Designing a nanobody against a Lentilactobacillus helix-turn-helix protein

This site posed a common chemical problem: nonpolar side chains lay among charged ones, so a binder had to cover greasy surface without stranding polar groups away from water. The target was a DNA-binding helix-turn-helix protein from Lentilactobacillus, and the binder was a nanobody. All structures here were predicted, and every reported effect came from a computed assessment of the interface rather than a measurement.

Target sequence: MEKISLNEVLAENILIRSQRLGLNLTGLIKKSGLSRNSLSYIRNGHARKIAFLTLEKIAQALECEPYELLKPVDF

Starting nanobody: QVQLQESGGGLVQAGGSLRLSCAASGSISSIYVMGWYRQAPGKEREFVAAIYILGMTIYADSVKGRFTISRDNAKNTVYLQMNSLKPEDTAVYYCAVILISNLKQLYWGQGTQVTVSS

Computed backbone of the complex, before any changes:
């Protein structure tokens, strides 16, 4: 089984779910309440850790459950 | 609304190579996942390889190291480079995609035959 980095999975879920909702980065910042720097760092896959509350804010803004951000969509 | 056009199948000797292509067209949103399944006669359709929009790849163990999946997002096209082919790779290969607009729906091509002779 191929190994998949959680950093990449999280970044990918943010991308696709933002596109589905028509949210650009500015919209995601406003909707999540996170800083531009924090979102940029997470979106580029460089985050080494993430607080549960940060994950929840992203999930709320993307209208999904937090766990959905941590797995790829089944293929 | 989405249509998938596969190409590149055919007959090849064991140890040879083939490159499959699949172009997606129609009124479509961005394509999240593109990939390949295959089905040999009398067997269930099985996963071969997938490539996600940001480039993550997943391979079935039986093809890892021999097959390489890639995609061209500008052309909405996925490719499968199949090297070191074996008779066991003989199957109909199906292109499949998931669109961003509906993450729970797979769309399928009609399939292309790959036959590997010994």
């Amino acid at each position: 089984m191929e190994k998949i980095s959680l950093n990449e999975v999280l970044a990918e879920n943010i991308l696709i779910r933002s596109q589905r909702l028509g949210l650009n980065l500015t919209g995601l910042i406003k909707k999540s309440g996170l800083s531009r720097n924090s979102l940029s760092y997470i979106r580029n896959g460089h985050a080494r850790k993430i607080a549960f509350l940060t994950l929840e804010k992203i999930a709320q803004a993307l209208e999904c459950e937090p766990y959905e951000l941590l797995k790829p969509v089944d293929f | 609304q989405v249509q998938l056009q596969e190409s590149g199948g055919g007959l090849v000797q064991a140890g040879g190579s083939l490159r499959l292509s699949c172009a997606a067209s129609g009124s479509i949103s961005s394509i999240y996942v593109m990939g390949w399944y295959r089905q040999a006669p009398g067997k269930e359709r099985e996963f071969v390889a997938a490539i996600y929009i940001l480039g993550m790849t997943i391979y079935a163990d039986s093809v890892k190291g021999r097959f390489t999946i890639s995609r061209d997002n500008a052309k909405n096209t996925v490719y499968l480079q199949m090297n070191s082919l074996k008779p066991e790779d003989t199957a109909v290969y199906y292109c499949a995609v998931i669109l961003i607009s509906n993450l729970k729906q797979l769309y399928w091509g009609q399939g292309t035959q790959v036959t590997v002779s010994s």

Residues are numbered sequentially along each chain, without an antibody numbering scheme. Every replacement was in the nanobody, and each mutant was built from and compared with the working design, the best found up to that point.

The first mutant was V33Y, in CDR1, where valine had packed against the target's Phe75. Its predicted effect was to reduce binding sharply. No reliable complex emerged, and the tyrosine ring was probably too large for the space beside Phe75.

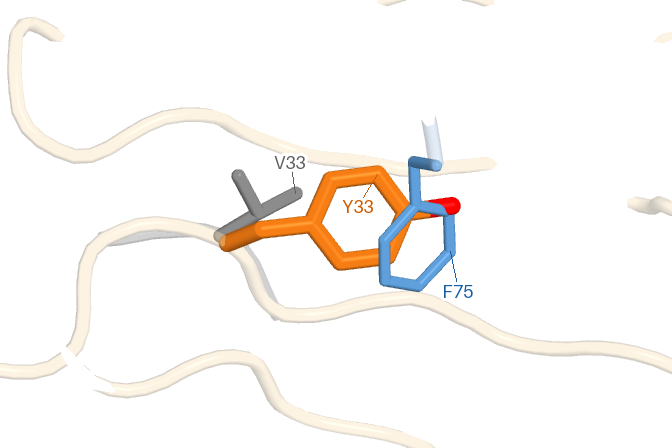
V33Y is overlaid on the earlier design's pose beside target Phe75, with the old side chain gray, the new one orange and target residues blue. Here and below, any dashes link polar atoms that lie close in one sampled model; some don't hold up in repeat predictions, and the text doesn't count them.

I58R+I100A changed a CDR2 isoleucine resting on the target's Ile4 and a CDR3 isoleucine lying against its Ile16, Gln19 and Arg20. All told, the mutant was predicted to bind about the same and was not kept. Arg58 only grazed the target's Glu2, Ala100 retained Ile16, and the binder's Leu54 gained the target's Ala11. Neither isoleucine seemed indispensable, although opposing effects could have cancelled.

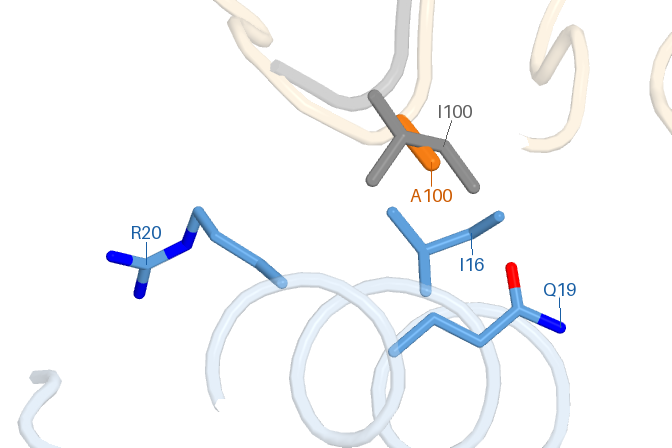
I100A is shown with target Ile16, Gln19 and Arg20.

G35S+I100M altered that same CDR3 position and a CDR1 glycine that just reached the target's Phe75. The pair left the nanobody a much weaker predicted binder, with no trustworthy pose. Serine may have crowded Phe75, but its effect could not be separated from that of methionine.

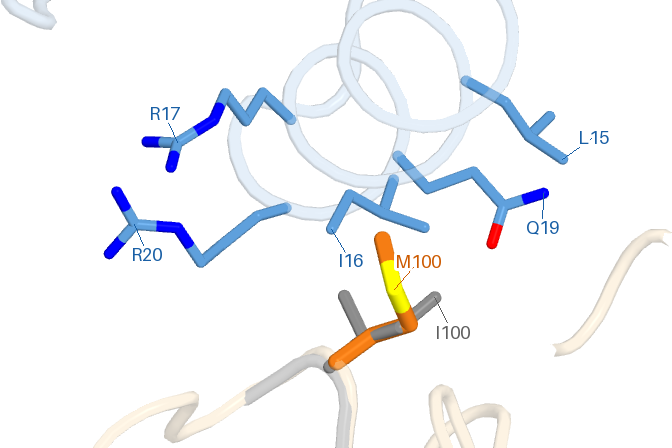
I100M is overlaid on the earlier design's pose near target Leu15, Ile16, Arg17, Gln19 and Arg20.

Y32V replaced a CDR1 tyrosine that hydrogen-bonded to the target's Glu12 and packed against Glu12, Ile16 and Val73. This mutant was a far better predicted binder and became the working design. Of those partners, valine kept only Ile16. However, the binder's Val33 and Tyr52 now packed against Val73, and the backbone of its Ile53 bonded to Glu12. Removing the ring probably let CDR2 settle around the glutamate, so giving up one hydrogen bond could improve the whole fit.

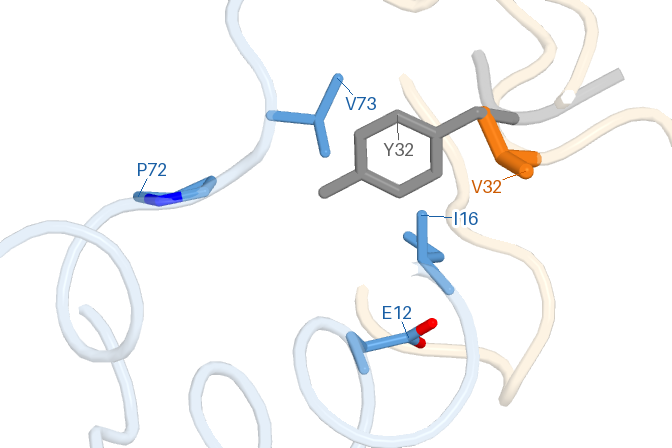
Y32V is shown with target Glu12, Ile16, Pro72 and Val73.

N102D changed a CDR3 asparagine that brushed the target's Arg20. It did essentially nothing to predicted binding and was set aside. Aspartate also just brushed the arginine, suggesting that opposite charges offered little when they met so loosely.

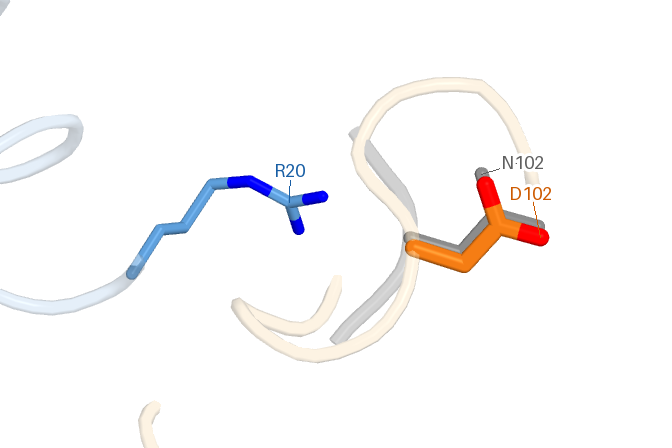
N102D is shown with target Arg20.

In V33L+L54M, the valine had touched the target's Val73 and Phe75, while the CDR2 leucine had covered its Ala11, Glu12 and Leu15 and made a backbone bond to Glu12. The mutant was predicted to bind much more weakly. Both new residues kept these partners, but the binder's Tyr52 lost the target's Pro72 and Val73, and its Gly55 lost a backbone bond to Glu12. One or both conservative replacements had apparently displaced their neighbors.

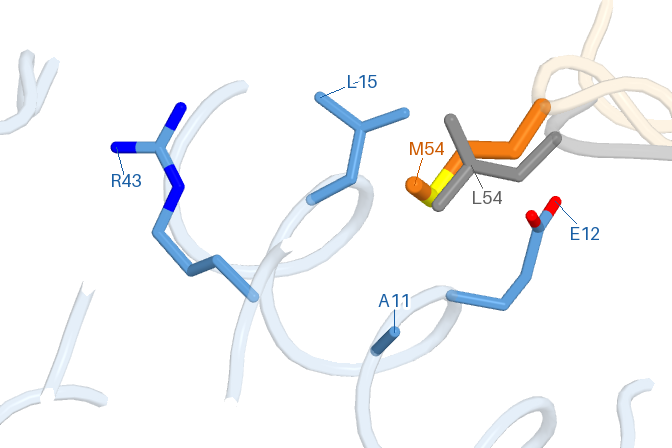
L54M is shown with target Ala11, Glu12, Leu15 and Arg43.

V33I+I53L+I58N combined three replacements. Val33 had contacted the target's Val73 and Phe75, Ile53 had bonded to its Glu12 through the backbone, and Ile58 now lay on its Met1 and Pro72. The combination left a weaker predicted binder. Ile33 kept the same partners, Leu53 added the target's Leu15 and Ile16, and Asn58 shifted to its Ile4. Lost nonpolar packing at position 58 may have mattered, but no single cause was isolated.

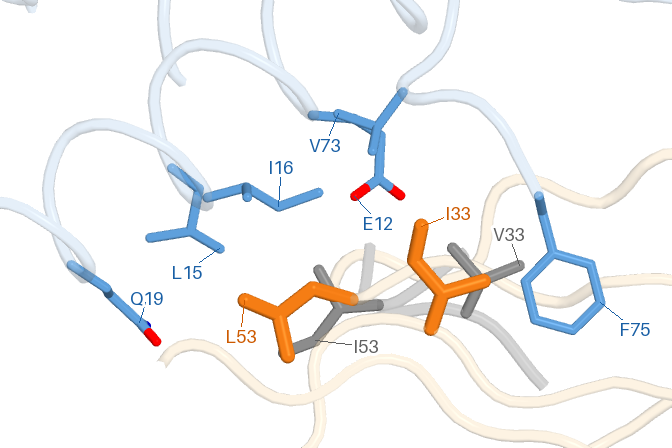
I53L and V33I are shown with target Glu12, Leu15, Ile16, Gln19, Val73 and Phe75.

I53T+I98L again changed Ile53, with its backbone bond to the target's Glu12, along with a CDR3 isoleucine packed against the target's Val73 and Phe75. The mutant was a better predicted binder and became the working design. Thr53 kept the bond and reached the target's Leu15. Leu98 only skimmed Val73, Asp74 and Phe75, and the binder's Val33, Tyr52 and Leu103 all lost Val73. These contacts did not explain the gain, and neither replacement could be credited alone.

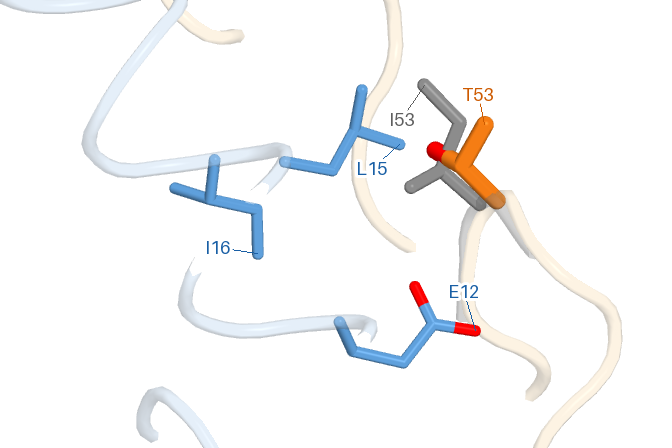
I53T is shown with target Glu12, Leu15 and Ile16.

L54H replaced the leucine covering the target's Ala11, Glu12 and Leu15. Its modelled effect was a large reduction in binding. Histidine added a hydrogen bond to Glu12 but lost Ala11, while the binder's Gly55 and Met56 lost their backbone bonds to Glu12. The rigid ring probably disturbed the loop, costing more than its own bond was worth.

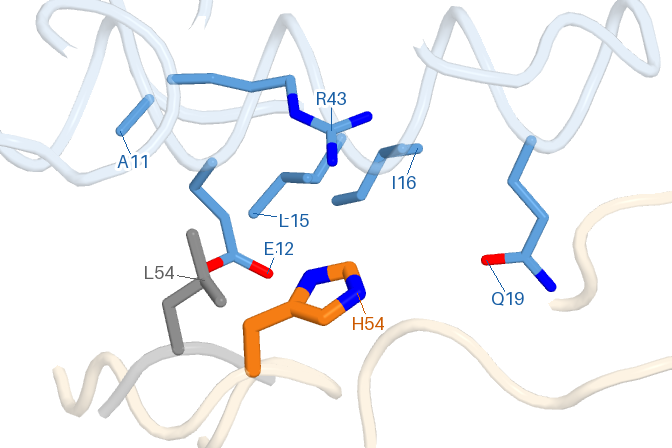
L54H is shown with target Ala11, Glu12, Leu15, Ile16, Gln19 and Arg43.

S101E changed a CDR3 serine whose backbone bonded to the target's Arg20. Overall, the mutant was expected to bind about as before and was not retained. Glutamate kept that bond but formed no salt bridge, so the side chain likely mattered little here.

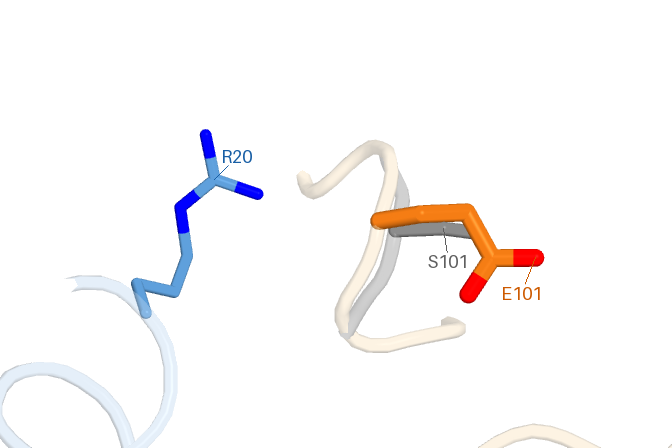
S101E is shown with target Arg20.

L98Y+N102W replaced two CDR3 residues in light contact with the target, leucine near Val73, Asp74 and Phe75, and asparagine near Arg20. The pair made a far weaker predicted binder. Tyr98 packed against Phe75, but Trp102 found no lasting partner. The binder's Tyr52 traded the target's Pro72 for Val73, its Ala96 lost Phe75, and its Ile100 lost Ile16. The added bulk may have shifted CDR3, though either ring could have been responsible.

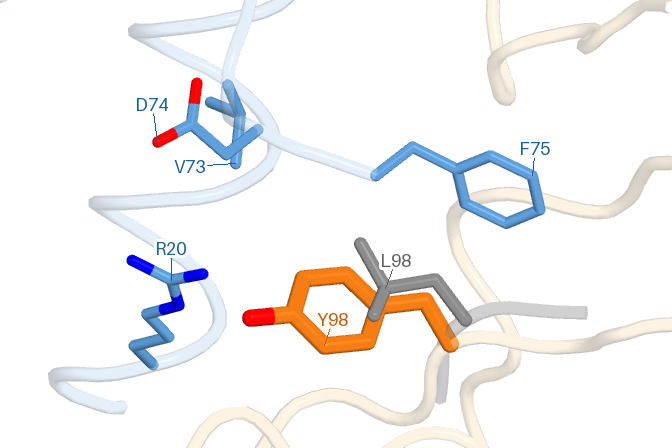
L98Y is shown with target Arg20, Val73, Asp74 and Phe75.

V33I+T53I+I100A changed the valine on the target's Phe75, the threonine at its Glu12 and Leu15, and the isoleucine along its Ile16, Gln19 and Arg20. This mutant was predicted to be a better binder and became the working design. Ile33 spanned Ile16, Val73 and Phe75, and the restored Ile53 reached Leu15 and Ile16. Ala100 touched only Gln19, to which the binder's Ser30 now hydrogen-bonded. The two isoleucines plausibly took over the packing of Ile16. Since V33I and I100A had each appeared in mutants that brought no gain, context seemed important.

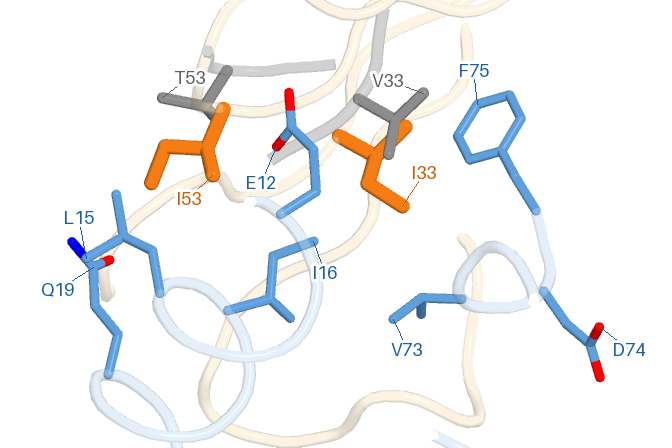
T53I and V33I are shown with target Glu12, Leu15, Ile16, Gln19, Val73, Asp74 and Phe75.

S30K+I53E+L54F changed the CDR1 serine bonded to the target's Gln19 and two CDR2 residues that bonded to its Glu12 and together covered Ala11, Leu15 and Ile16. The computed effect was a steep fall in binding, and no credible pose was found. Placing an acid near Glu12 and a ring at position 54 were both plausible causes, and the lysine could not be excluded.

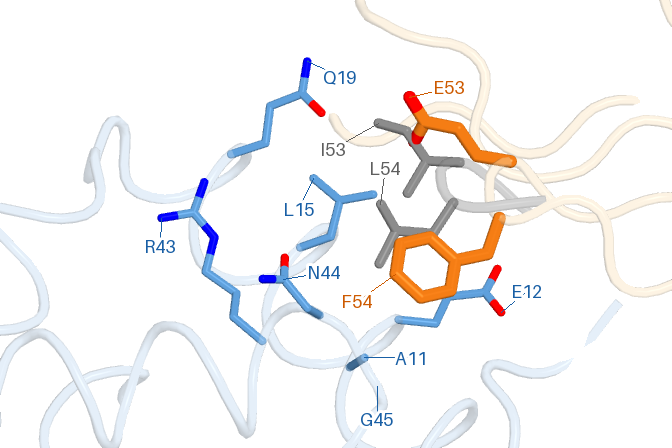
L54F and I53E are shown with target Ala11, Glu12, Leu15, Gln19, Arg43, Asn44 and Gly45.

I33E replaced the isoleucine nestled among the target's Ile16, Val73 and Phe75. The mutant was predicted to bind far more weakly and gave no dependable structure. A carboxylate there would probably have shed its water without gaining a polar partner.

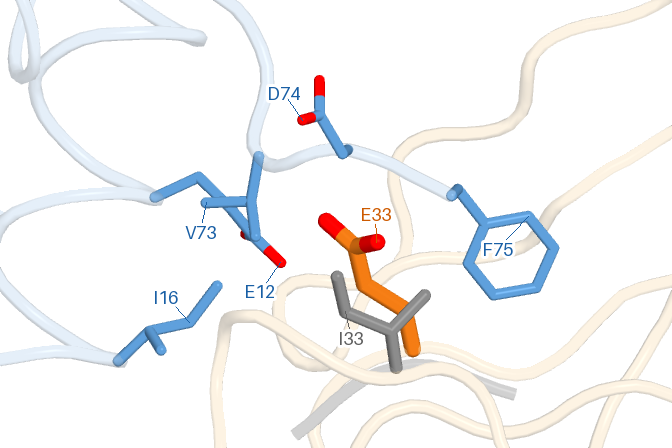
I33E is shown with target Glu12, Ile16, Val73, Asp74 and Phe75.

Y52R replaced the CDR2 tyrosine that lay against the target's Glu12, Pro72 and Val73 and bonded to the Val73 backbone. It left the nanobody a much weaker predicted binder. Arginine kept that bond and formed a salt bridge with Glu12, but no longer packed against Pro72 or Val73. The binder's Ile33 also lost Ile16 and Val73, and its Ser30 lost Gln19. Charge pairing apparently could not substitute for the ring's broad surface.

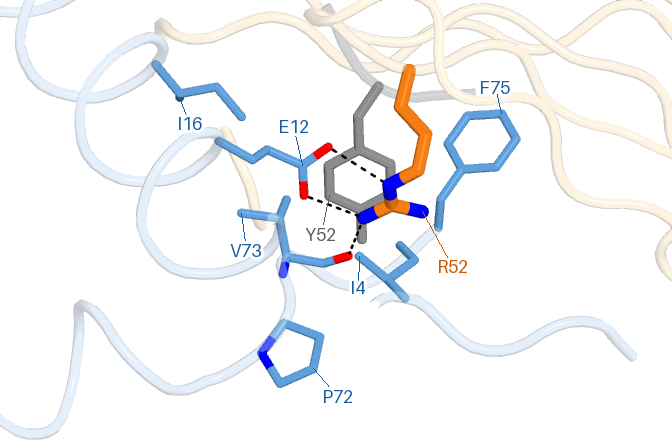
Y52R is shown with target Ile4, Glu12, Ile16, Pro72, Val73 and Phe75.

M56R changed a CDR2 methionine that contacted the target's Ile4, Glu8, Val9, Glu12 and Pro72 and made a backbone bond to Glu12. The mutant was a far worse predicted binder than the working design. Arginine formed a salt bridge with Glu12 but packed only against Ile4, and the backbone bonds from binder positions 53 and 56 disappeared. Methionine had probably filled a largely nonpolar hollow that suited a charged group poorly.

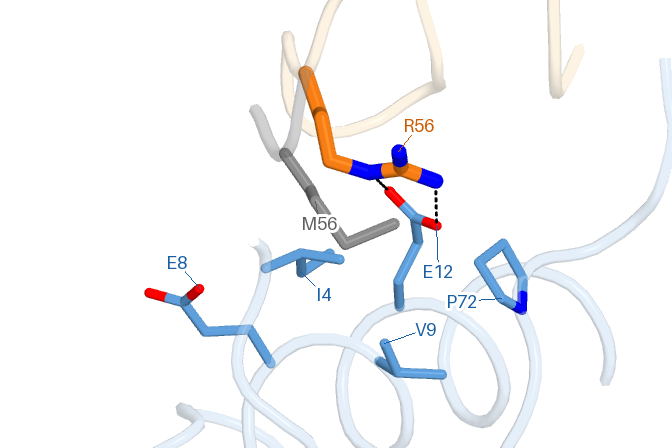
M56R is shown with target Ile4, Glu8, Val9, Glu12 and Pro72.

L54R returned to the leucine on the target's Ala11, Glu12 and Leu15. It did essentially nothing to modelled binding and was not carried forward. Arginine preserved all of leucine's contacts and added hydrogen bonds to the backbone of the target's Arg43 and Asn44. Unlike histidine, its flexible stem could apparently mimic leucine, while the new bonds may merely have replaced bonds to water.

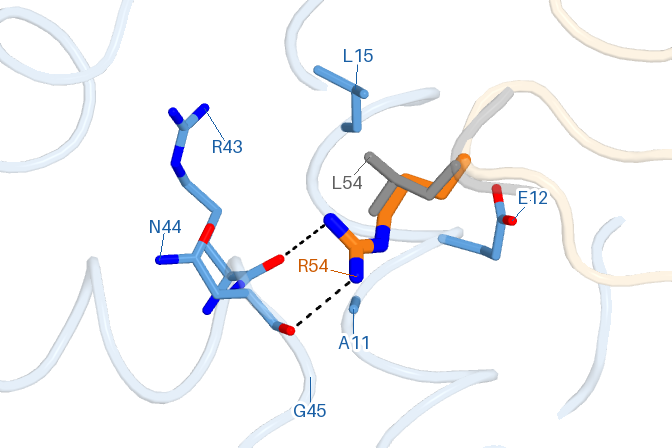
L54R is shown with target Ala11, Glu12, Leu15, Arg43, Asn44 and Gly45.

L103Y replaced a CDR3 leucine resting against the target's Ile16 and Arg20. All told, the mutant was predicted to bind more weakly. Tyrosine bonded to Arg20 and packed against it and Val73, but both this residue and the binder's Ile53 lost Ile16. Uncovering that nonpolar side chain likely outweighed the new bond.

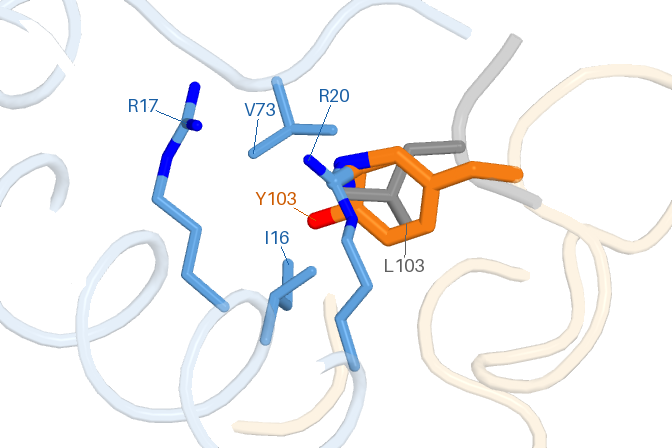
L103Y is shown with target Ile16, Arg17, Arg20 and Val73.

The best design overall carried Y32V+V33I+I98L+I100A, with position 53 back at its original isoleucine. Its interface was modelled with confidence, and it was predicted to bind far better than the starting nanobody.

Final nanobody: QVQLQESGGGLVQAGGSLRLSCAASGSISSIVIMGWYRQAPGKEREFVAAIYILGMTIYADSVKGRFTISRDNAKNTVYLQMNSLKPEDTAVYYCAVLLASNLKQLYWGQGTQVTVSS

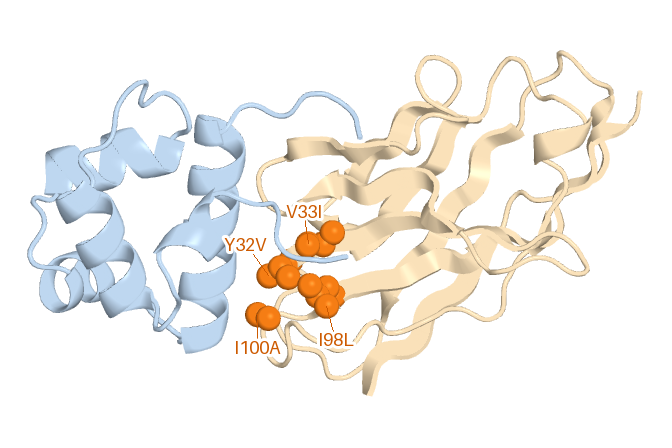
The whole final complex is shown with the target pale blue, the binder pale orange and side chains that differ from the start as orange spheres.

On this target, the predictions favored close nonpolar packing around Ile16, Val73 and Phe75. On the binder, that meant valine rather than tyrosine at 32, a branched aliphatic residue at 33 (isoleucine in the best design), and leucine at 103. The binder's Tyr37, Phe47, Ala50 and Leu106 completed the enclosure of Phe75, although they were never varied. The target's Glu12 was best met by the backbone of binder residues 53 to 56, supported by Tyr52, Met56, and leucine or arginine at 54. Binder position 100 could be as small as alanine, and acids at 101 or 102 made little difference.

The predictions disfavored a ring or an acid at binder position 33, histidine at 54, tyrosine at 103, and arginine at 52 or 56. More generally, they argued against adding a salt bridge or hydrogen bond at the expense of nonpolar packing or the backbone bonds to the target's Glu12.